Designing a minibinder for a MurNAc-LAA domain-containing protein

The binder covers a largely helical surface of a MurNAc-LAA domain-containing protein from Eubacteriales, where methionines and aromatic rings lie among polar side chains. All structures and changes in binding described here come from computation, not measurement.

Target: MYGDDRQTHIQDSGPPSGSDTHSGGDRRFPHPPHGGDDPGKVSASGIKEKEINLAIALKCRTVLEQNGIRVLMTRETDCSLEDSGVSNKKASDLRNRKASITGAAPNCAVSIHQNSFPDSSQHGAQVFYQAGNENSQRLASLIQAQTVYLTGEENKREIKPNSDYYLLRDNAVPTVIAEVCFLSNPSEAEMITDENMQEKAAFAIAMGIMQYLYS

Starting binder, 93 residues: MEKERKKVVKFLIKLVLEFREKSKIGIEIQFKVAREEEKDNYYVVDVKYYVKKSEENLKLAKEFREKFKKFLKEFNKKNDDVKFFQKIVLIPS

The two are predicted to dock like this:
Amino acid sequence: MYGDDRQTHIQDSGPPSGSDTHSGGDRRFPHPPHGGDDPGKVSASGIKEKEINLAIALKCRTVLEQNGIRVLMTRETDCSLEDSGVSNKKASDLRNRKASITGAAPNCAVSIHQNSFPDSSQHGAQVFYQAGNENSQRLASLIQAQTVYLTGEENKREIKPNSDYYLLRDNAVPTVIAEVCFLSNPSEAEMITDENMQEKAAFAIAMGIMQYLYS
Amino acid sequence: MEKERKKVVKFLIKLVLEFREKSKIGIEIQFKVAREEEKDNYYVVDVKYYVKKSEENLKLAKEFREKFKKFLKEFNKKNDDVKFFQKIVLIPS
Repeated sequence: MYGDDRQTHIQDSGPPSGSDTHSGGDRRFPHPPHGGDDPGKVSASGIKEKEINLAIALKCRTVLEQNGIRVLMTRETDCSLEDSGVSNKKASDLRNRKASITGAAPNCAVSIHQNSFPDSSQHGAQVFYQAGNENSQRLASLIQAQTVYLTGEENKREIKPNSDYYLLRDNAVPTVIAEVCFLSNPSEAEMITDENMQEKAAFAIAMGIMQYLYS
Repeated sequence: MEKERKKVVKFLIKLVLEFREKSKIGIEIQFKVAREEEKDNYYVVDVKYYVKKSEENLKLAKEFREKFKKFLKEFNKKNDDVKFFQKIVLIPS
């Protein structure tokens, strides 16, 4: 730990893609194949999702740094770190992300995601934590409580333990996955493309982190 | 992080949560406690208020401002080395 400075690891996360088209080129709006049964918004959201996650993470970093908290980010730009191709590349990327977190030994880590579900009426932010990790559970609870500023009083979701996410398994650093909204919900997908709403989401996450660090 | 900034941030967190409850989410408050770039011992506390339009919420926002102003006045009196100044940011409706 660095003296009075606290360190938080923020990760912009979307599902790794074998055909990630955000790596370094002029292709800013790749169009995933439509199979006729795909929701049109979900297809467009695949690319927007990655950009939205990064935008919220960068805004979150800004809030934390402006309040005197050190931030380490896994990625600061829209460039691939060897994340194209088959499933072993996905597993390698997740292993590298986890190793980055444990190697830096921050006070906590937050991975920013967008949720999706076949029922397009699902809504509301949800934070997942490491099963059996009291600090991870506390961090998740503090972030979840702040989501009322983003999704309003109708968010009835509660934090949930999860061992399906690789980052939430066997991680000594208290880590959470913050699913900001449901991109499968047309209203929430439109909402989260708004820069002011991205700032609100970023502050909600940062507020939870600050409460965790300063408790 | 500097010990004095941490104390101010902790008070702000506590106060924001108090007024969130008092207003039943009618007031959202964002803040930053930033070191003044040109003055080594000065911090500027920017507070941005988002207020659902109502006389009650405007009164609560004013109460927050006065409570934080009082805290900073007392904090600055006790601290010779570092000073904190509140700056009000426009409240979009």

Each variant is compared with the baseline, the best design so far. Swaps always refer to the binder.

Is the R5S variant predicted to strengthen or weaken binding?

Prediction: Weaken it. R5, in the binder's first helix, lies against the target's N67 and G68. With serine, the model finds no reliable placement for the binder, perhaps because so short a side chain cannot reach this edge of the site.

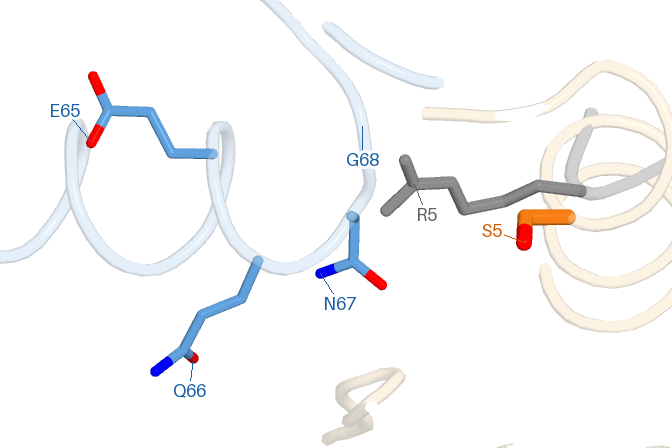
R5S near target Q66, N67 and G68, with the old side chain gray, the new one orange and target residues blue. Here and below, any dashes link polar atoms that lie close in one sampled model; a bond that most other predictions lack is treated as absent in the text.

Should the I13F variant bind less or more avidly than the baseline?

Prediction: Far less avidly. I13, further along that helix, rests on the target's M207 and M210. Phenylalanine is also hydrophobic, but leaves the binding pose uncertain. Its rigid ring may be too bulky for the space.

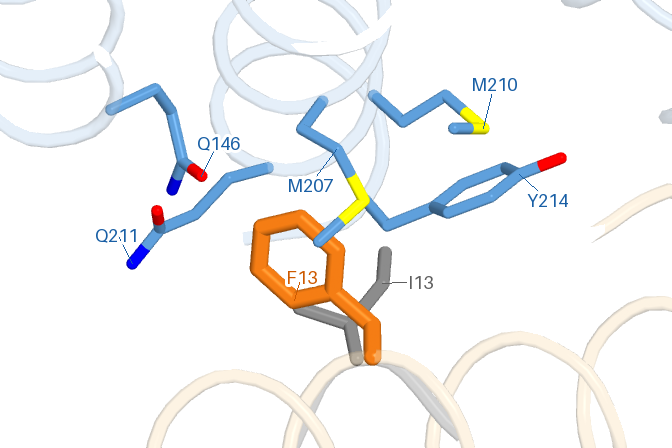
I13F with target M207, M210 and Y214.

Does the E28I variant lose affinity?

Prediction: No, it gains affinity. E28, on the first strand, touches the target's Y149 and forms a salt bridge with its K200. Isoleucine gives up the bridge and meets V148 and Y149. Nearby contacts shift: binder I29 gains a backbone hydrogen bond to Y149, while binder F31 loses one to N67. A nonpolar side chain seems to suit this patch better than a charge. E28I joins the baseline.

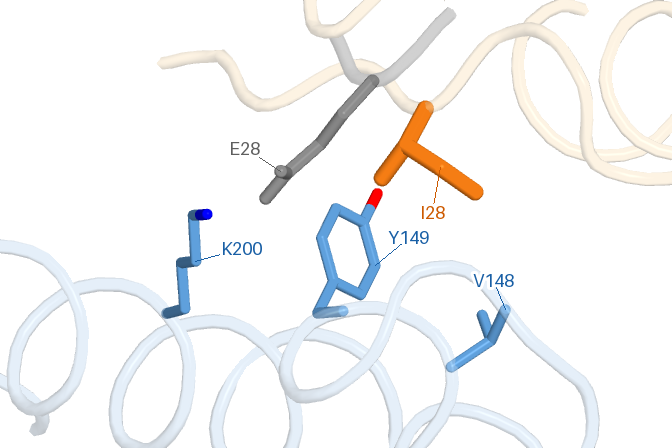
E28I with target V148, Y149 and K200.

Is binding enhanced by the Q30M variant?

Prediction: Yes, enhanced. Q30, on the same strand, touches the target's Y149 and F203. Methionine keeps both and also reaches E199 and K200. Its flexible, nonpolar chain probably fits the rings and the carbon stems of the charged residues better than an amide does. Q30M is kept.

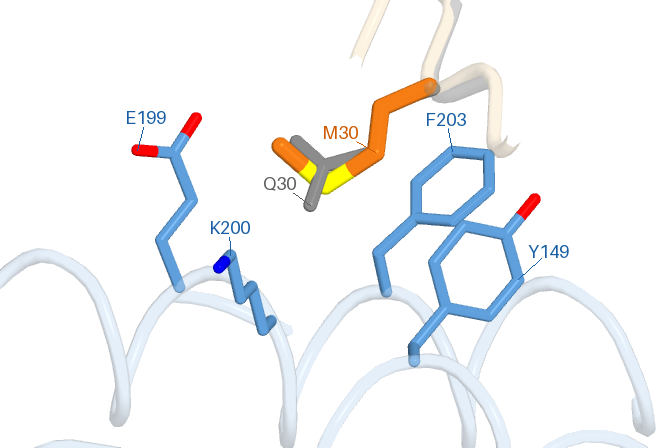
Q30M with target Y149, E199, K200 and F203.

Is the K6R variant expected to strengthen or weaken binding?

Prediction: Neither; binding stays about the same. The binder's K6, in the first helix, leans on target Y214 near the like-charged target R6. Arginine adds a hydrogen bond to the backbone of target G3, with no evident gain, and the potential repulsion remains. The baseline keeps lysine.

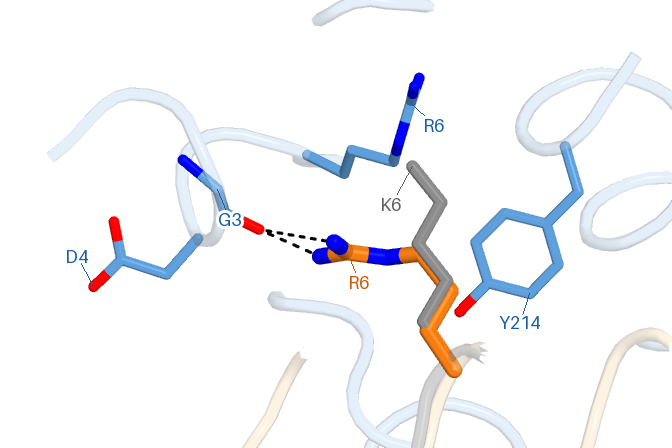
K6R with target G3, R6 and Y214.

Would the R5K variant bind less or more avidly than the baseline?

Prediction: Less avidly. Binder R5 now hydrogen-bonds to the backbone of target Q66 as well as touching N67 and G68. Lysine keeps only the hydrogen bond, and binder V33 and A34 lose their contacts with N67 and Q66, respectively. Positive charge alone seems insufficient; arginine's broad, flat tip may matter. R5 stays.

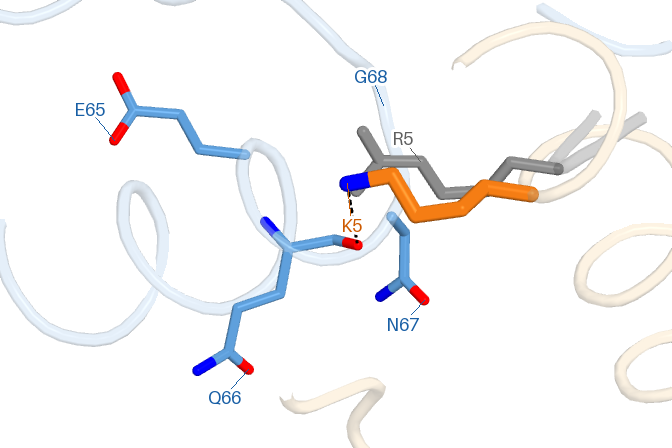
R5K with target Q66, N67 and G68.

Does the I25G variant lose affinity?

Prediction: Yes, a great deal. I25, in the loop leading to the first strand, nestles against the target's V148 and E154. Glycine only grazes Y149, and binder A34 loses touch with Q66. Removing the side chain probably both sacrifices packing and loosens the loop.

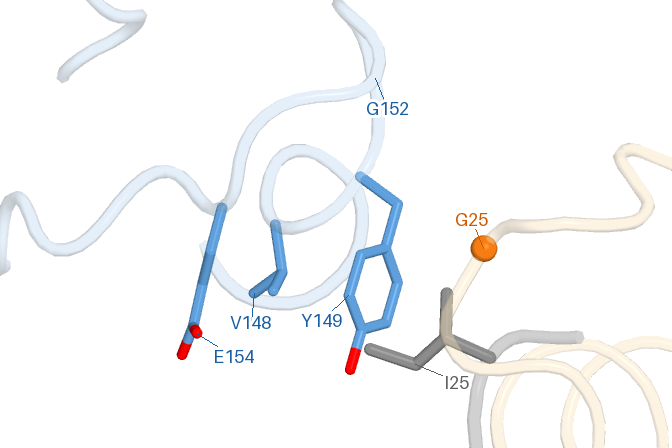
I25G with target V148, Y149 and E154.

Is binding enhanced by the variant combining R5E, I13L and K32R?

Prediction: No, greatly diminished. In the baseline, R5 engages target Q66, N67 and G68, I13 meets M207 and M210, and K32, on the first strand, touches Q66. The variant cannot be placed with confidence. Charge reversal at position 5 is a plausible cause, as is altered branching at 13, but the three swaps cannot be separated.

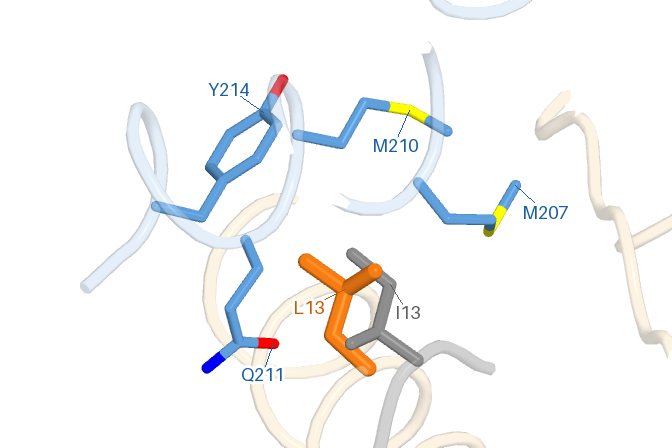
I13L with target M207, M210 and Y214.

Is the V47D variant predicted to strengthen or weaken binding?

Prediction: Weaken it sharply. V47, on the second strand, makes no lasting contact with the target, yet aspartate leaves the model without a dependable pose. Contacts do not explain this. Valine suits strands and aspartate generally does not, so the binder's own fold may suffer.

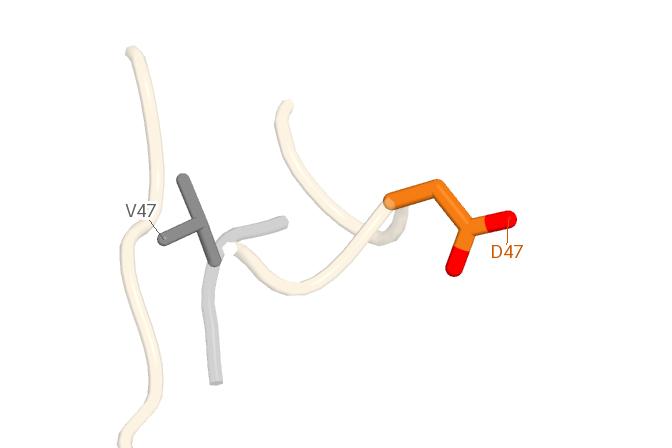
V47D laid onto the earlier design's pose, with no target residue close enough to draw.

Should the variant with R20Q, I28F and Q86F bind less or more avidly than the baseline?

Prediction: More avidly. At position 20 in the first helix, glutamine preserves arginine's hydrogen bond to target Q146 and touches Y149 instead of V148. At 28, phenylalanine gives up V148, keeps Y149 and reaches K200 and F203, plausibly filling an aromatic patch. Position 86, on the third strand, has no steady contact before or after. Elsewhere, binder I13 gains Y214 and L17 gains Q211, while R5 slips off N67 and G68. No single swap can take the credit, and all three enter the baseline.

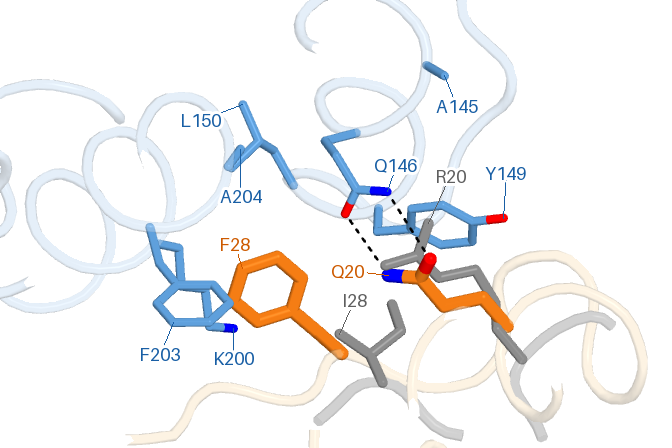
I28F and R20Q with target Q146, Y149, K200 and F203.

Does the L17Y variant lose affinity?

Prediction: No, affinity is roughly preserved. L17, in the first helix, sits against the target's M207 and Q211. Tyrosine keeps these, adds L142, A145 and Q146, and hydrogen-bonds to the L142 backbone. However, binder Q20 and F28 both lose Y149, which may offset the gains. The baseline retains leucine.

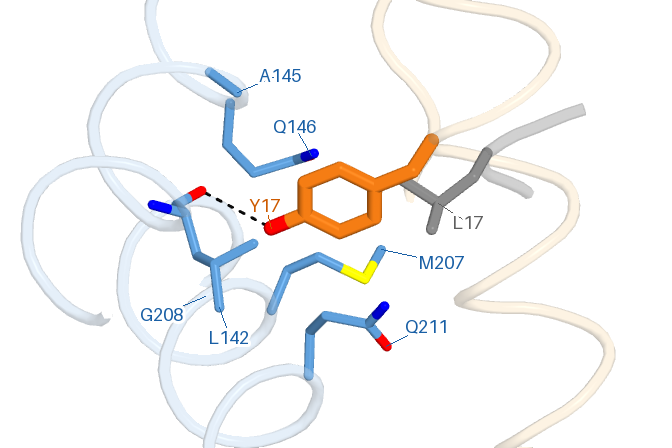
L17Y with target L142, Q146, M207 and Q211.

Is binding enhanced by the variant with V9I, F31H and K32D?

Prediction: No, greatly diminished. In the first helix, I9 keeps valine's contact with target Y214 and adds N67. On the first strand, F31 has a backbone hydrogen bond to N67 and fits against N67, F203, M207 and M210, whereas histidine merely brushes Q66 and N67. D32 hardly reaches Q66, which lysine rests on. Losing the hydrophobic ring at 31 is the likeliest cause, though no variant isolates it.

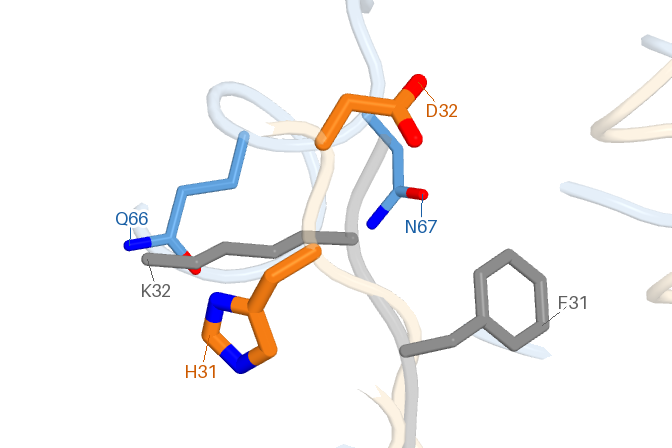
F31H and K32D with target Q66 and N67, the old binder laid onto the new pose.

Is the K6Q variant expected to strengthen or weaken binding?

Prediction: Neither; binding barely changes. Glutamine keeps lysine's contact with target Y214 and removes the like charge near target R6. Since lysine, arginine and glutamine fare alike, charge appears to matter little here. K6 stays.

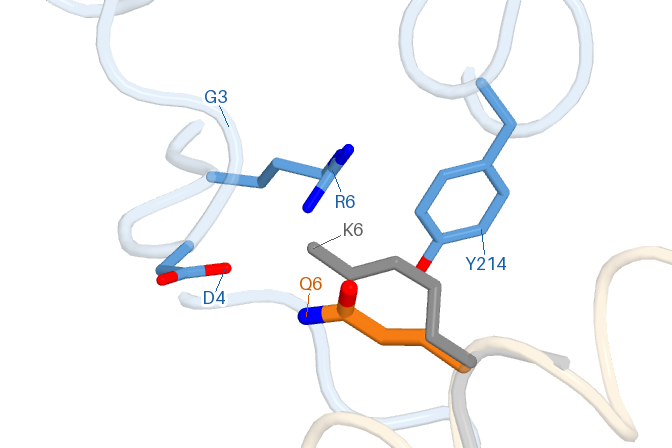
K6Q with target R6 and Y214.

Would the V33A variant bind less or more avidly than the baseline?

Prediction: More avidly. V33, on the first strand, makes a backbone hydrogen bond to target N67. Alanine keeps it and adds a backbone-to-backbone bond with Q66, while binder R5 regains N67. The smaller side chain probably lets the strand settle closer. V33A is carried forward.

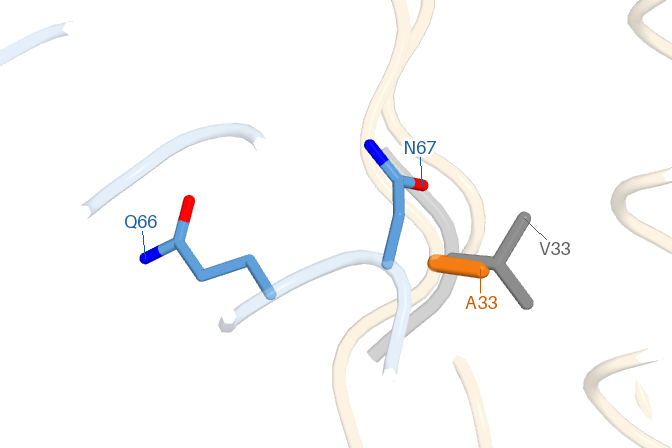
V33A with target Q66 and N67.

Does the R5S variant lose affinity when made in this baseline?

Prediction: Yes, affinity is lost. Arginine bonds to the backbone of target Q66 and lies along N67 and G68, while serine holds no stable contact. Binder M1 picks up N67, apparently without making up the loss. R5 stays.

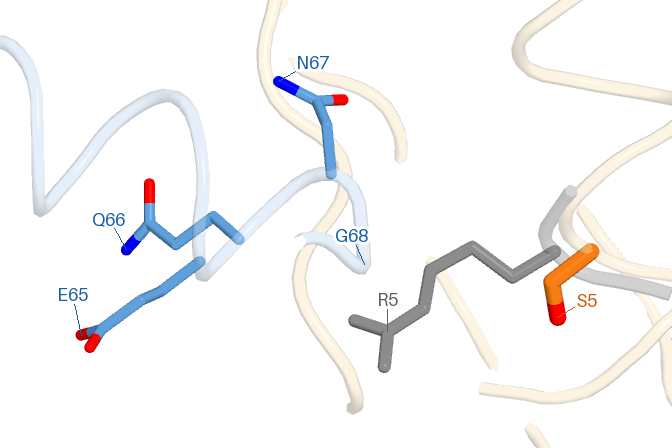
R5S with target Q66, N67 and G68.

The best design overall is the V33A variant, which differs from the start by R20Q, E28F, Q30M, V33A and Q86F. Its interface is modelled with confidence, and it is predicted to bind far better than the starting binder.

Final binder: MEKERKKVVKFLIKLVLEFQEKSKIGIFIMFKAAREEEKDNYYVVDVKYYVKKSEENLKLAKEFREKFKKFLKEFNKKNDDVKFFFKIVLIPS

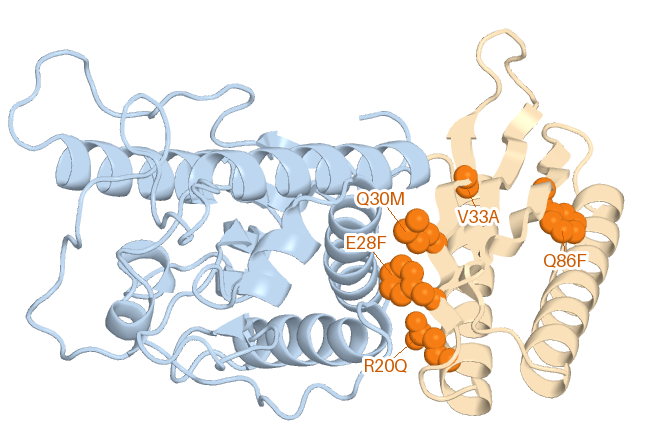
The final complex, with the target pale blue, the binder pale orange and side chains that differ from the start as orange spheres.

For this target, the predictions favor a hydrophobic center, with binder I13 and F31 against target M207 and M210, flanked by V9, V16 and L17. Beside it, the patch around target Y149, K200 and F203 favors nonpolar side chains at binder positions 28 and 30, here phenylalanine and methionine, even at the cost of a salt bridge. The loop does better with isoleucine than glycine at 25. At the edge formed by target Q66, N67 and G68, the predictions favor arginine at 5 and a small alanine at 33, whose backbone supplies the hydrogen bonds.

Binder position 6 tolerates several long polar side chains, and 17 accepts tyrosine without benefit. The predictions argue against serine or lysine at 5, phenylalanine at 13, aspartate at 47 and, less certainly, histidine at 31.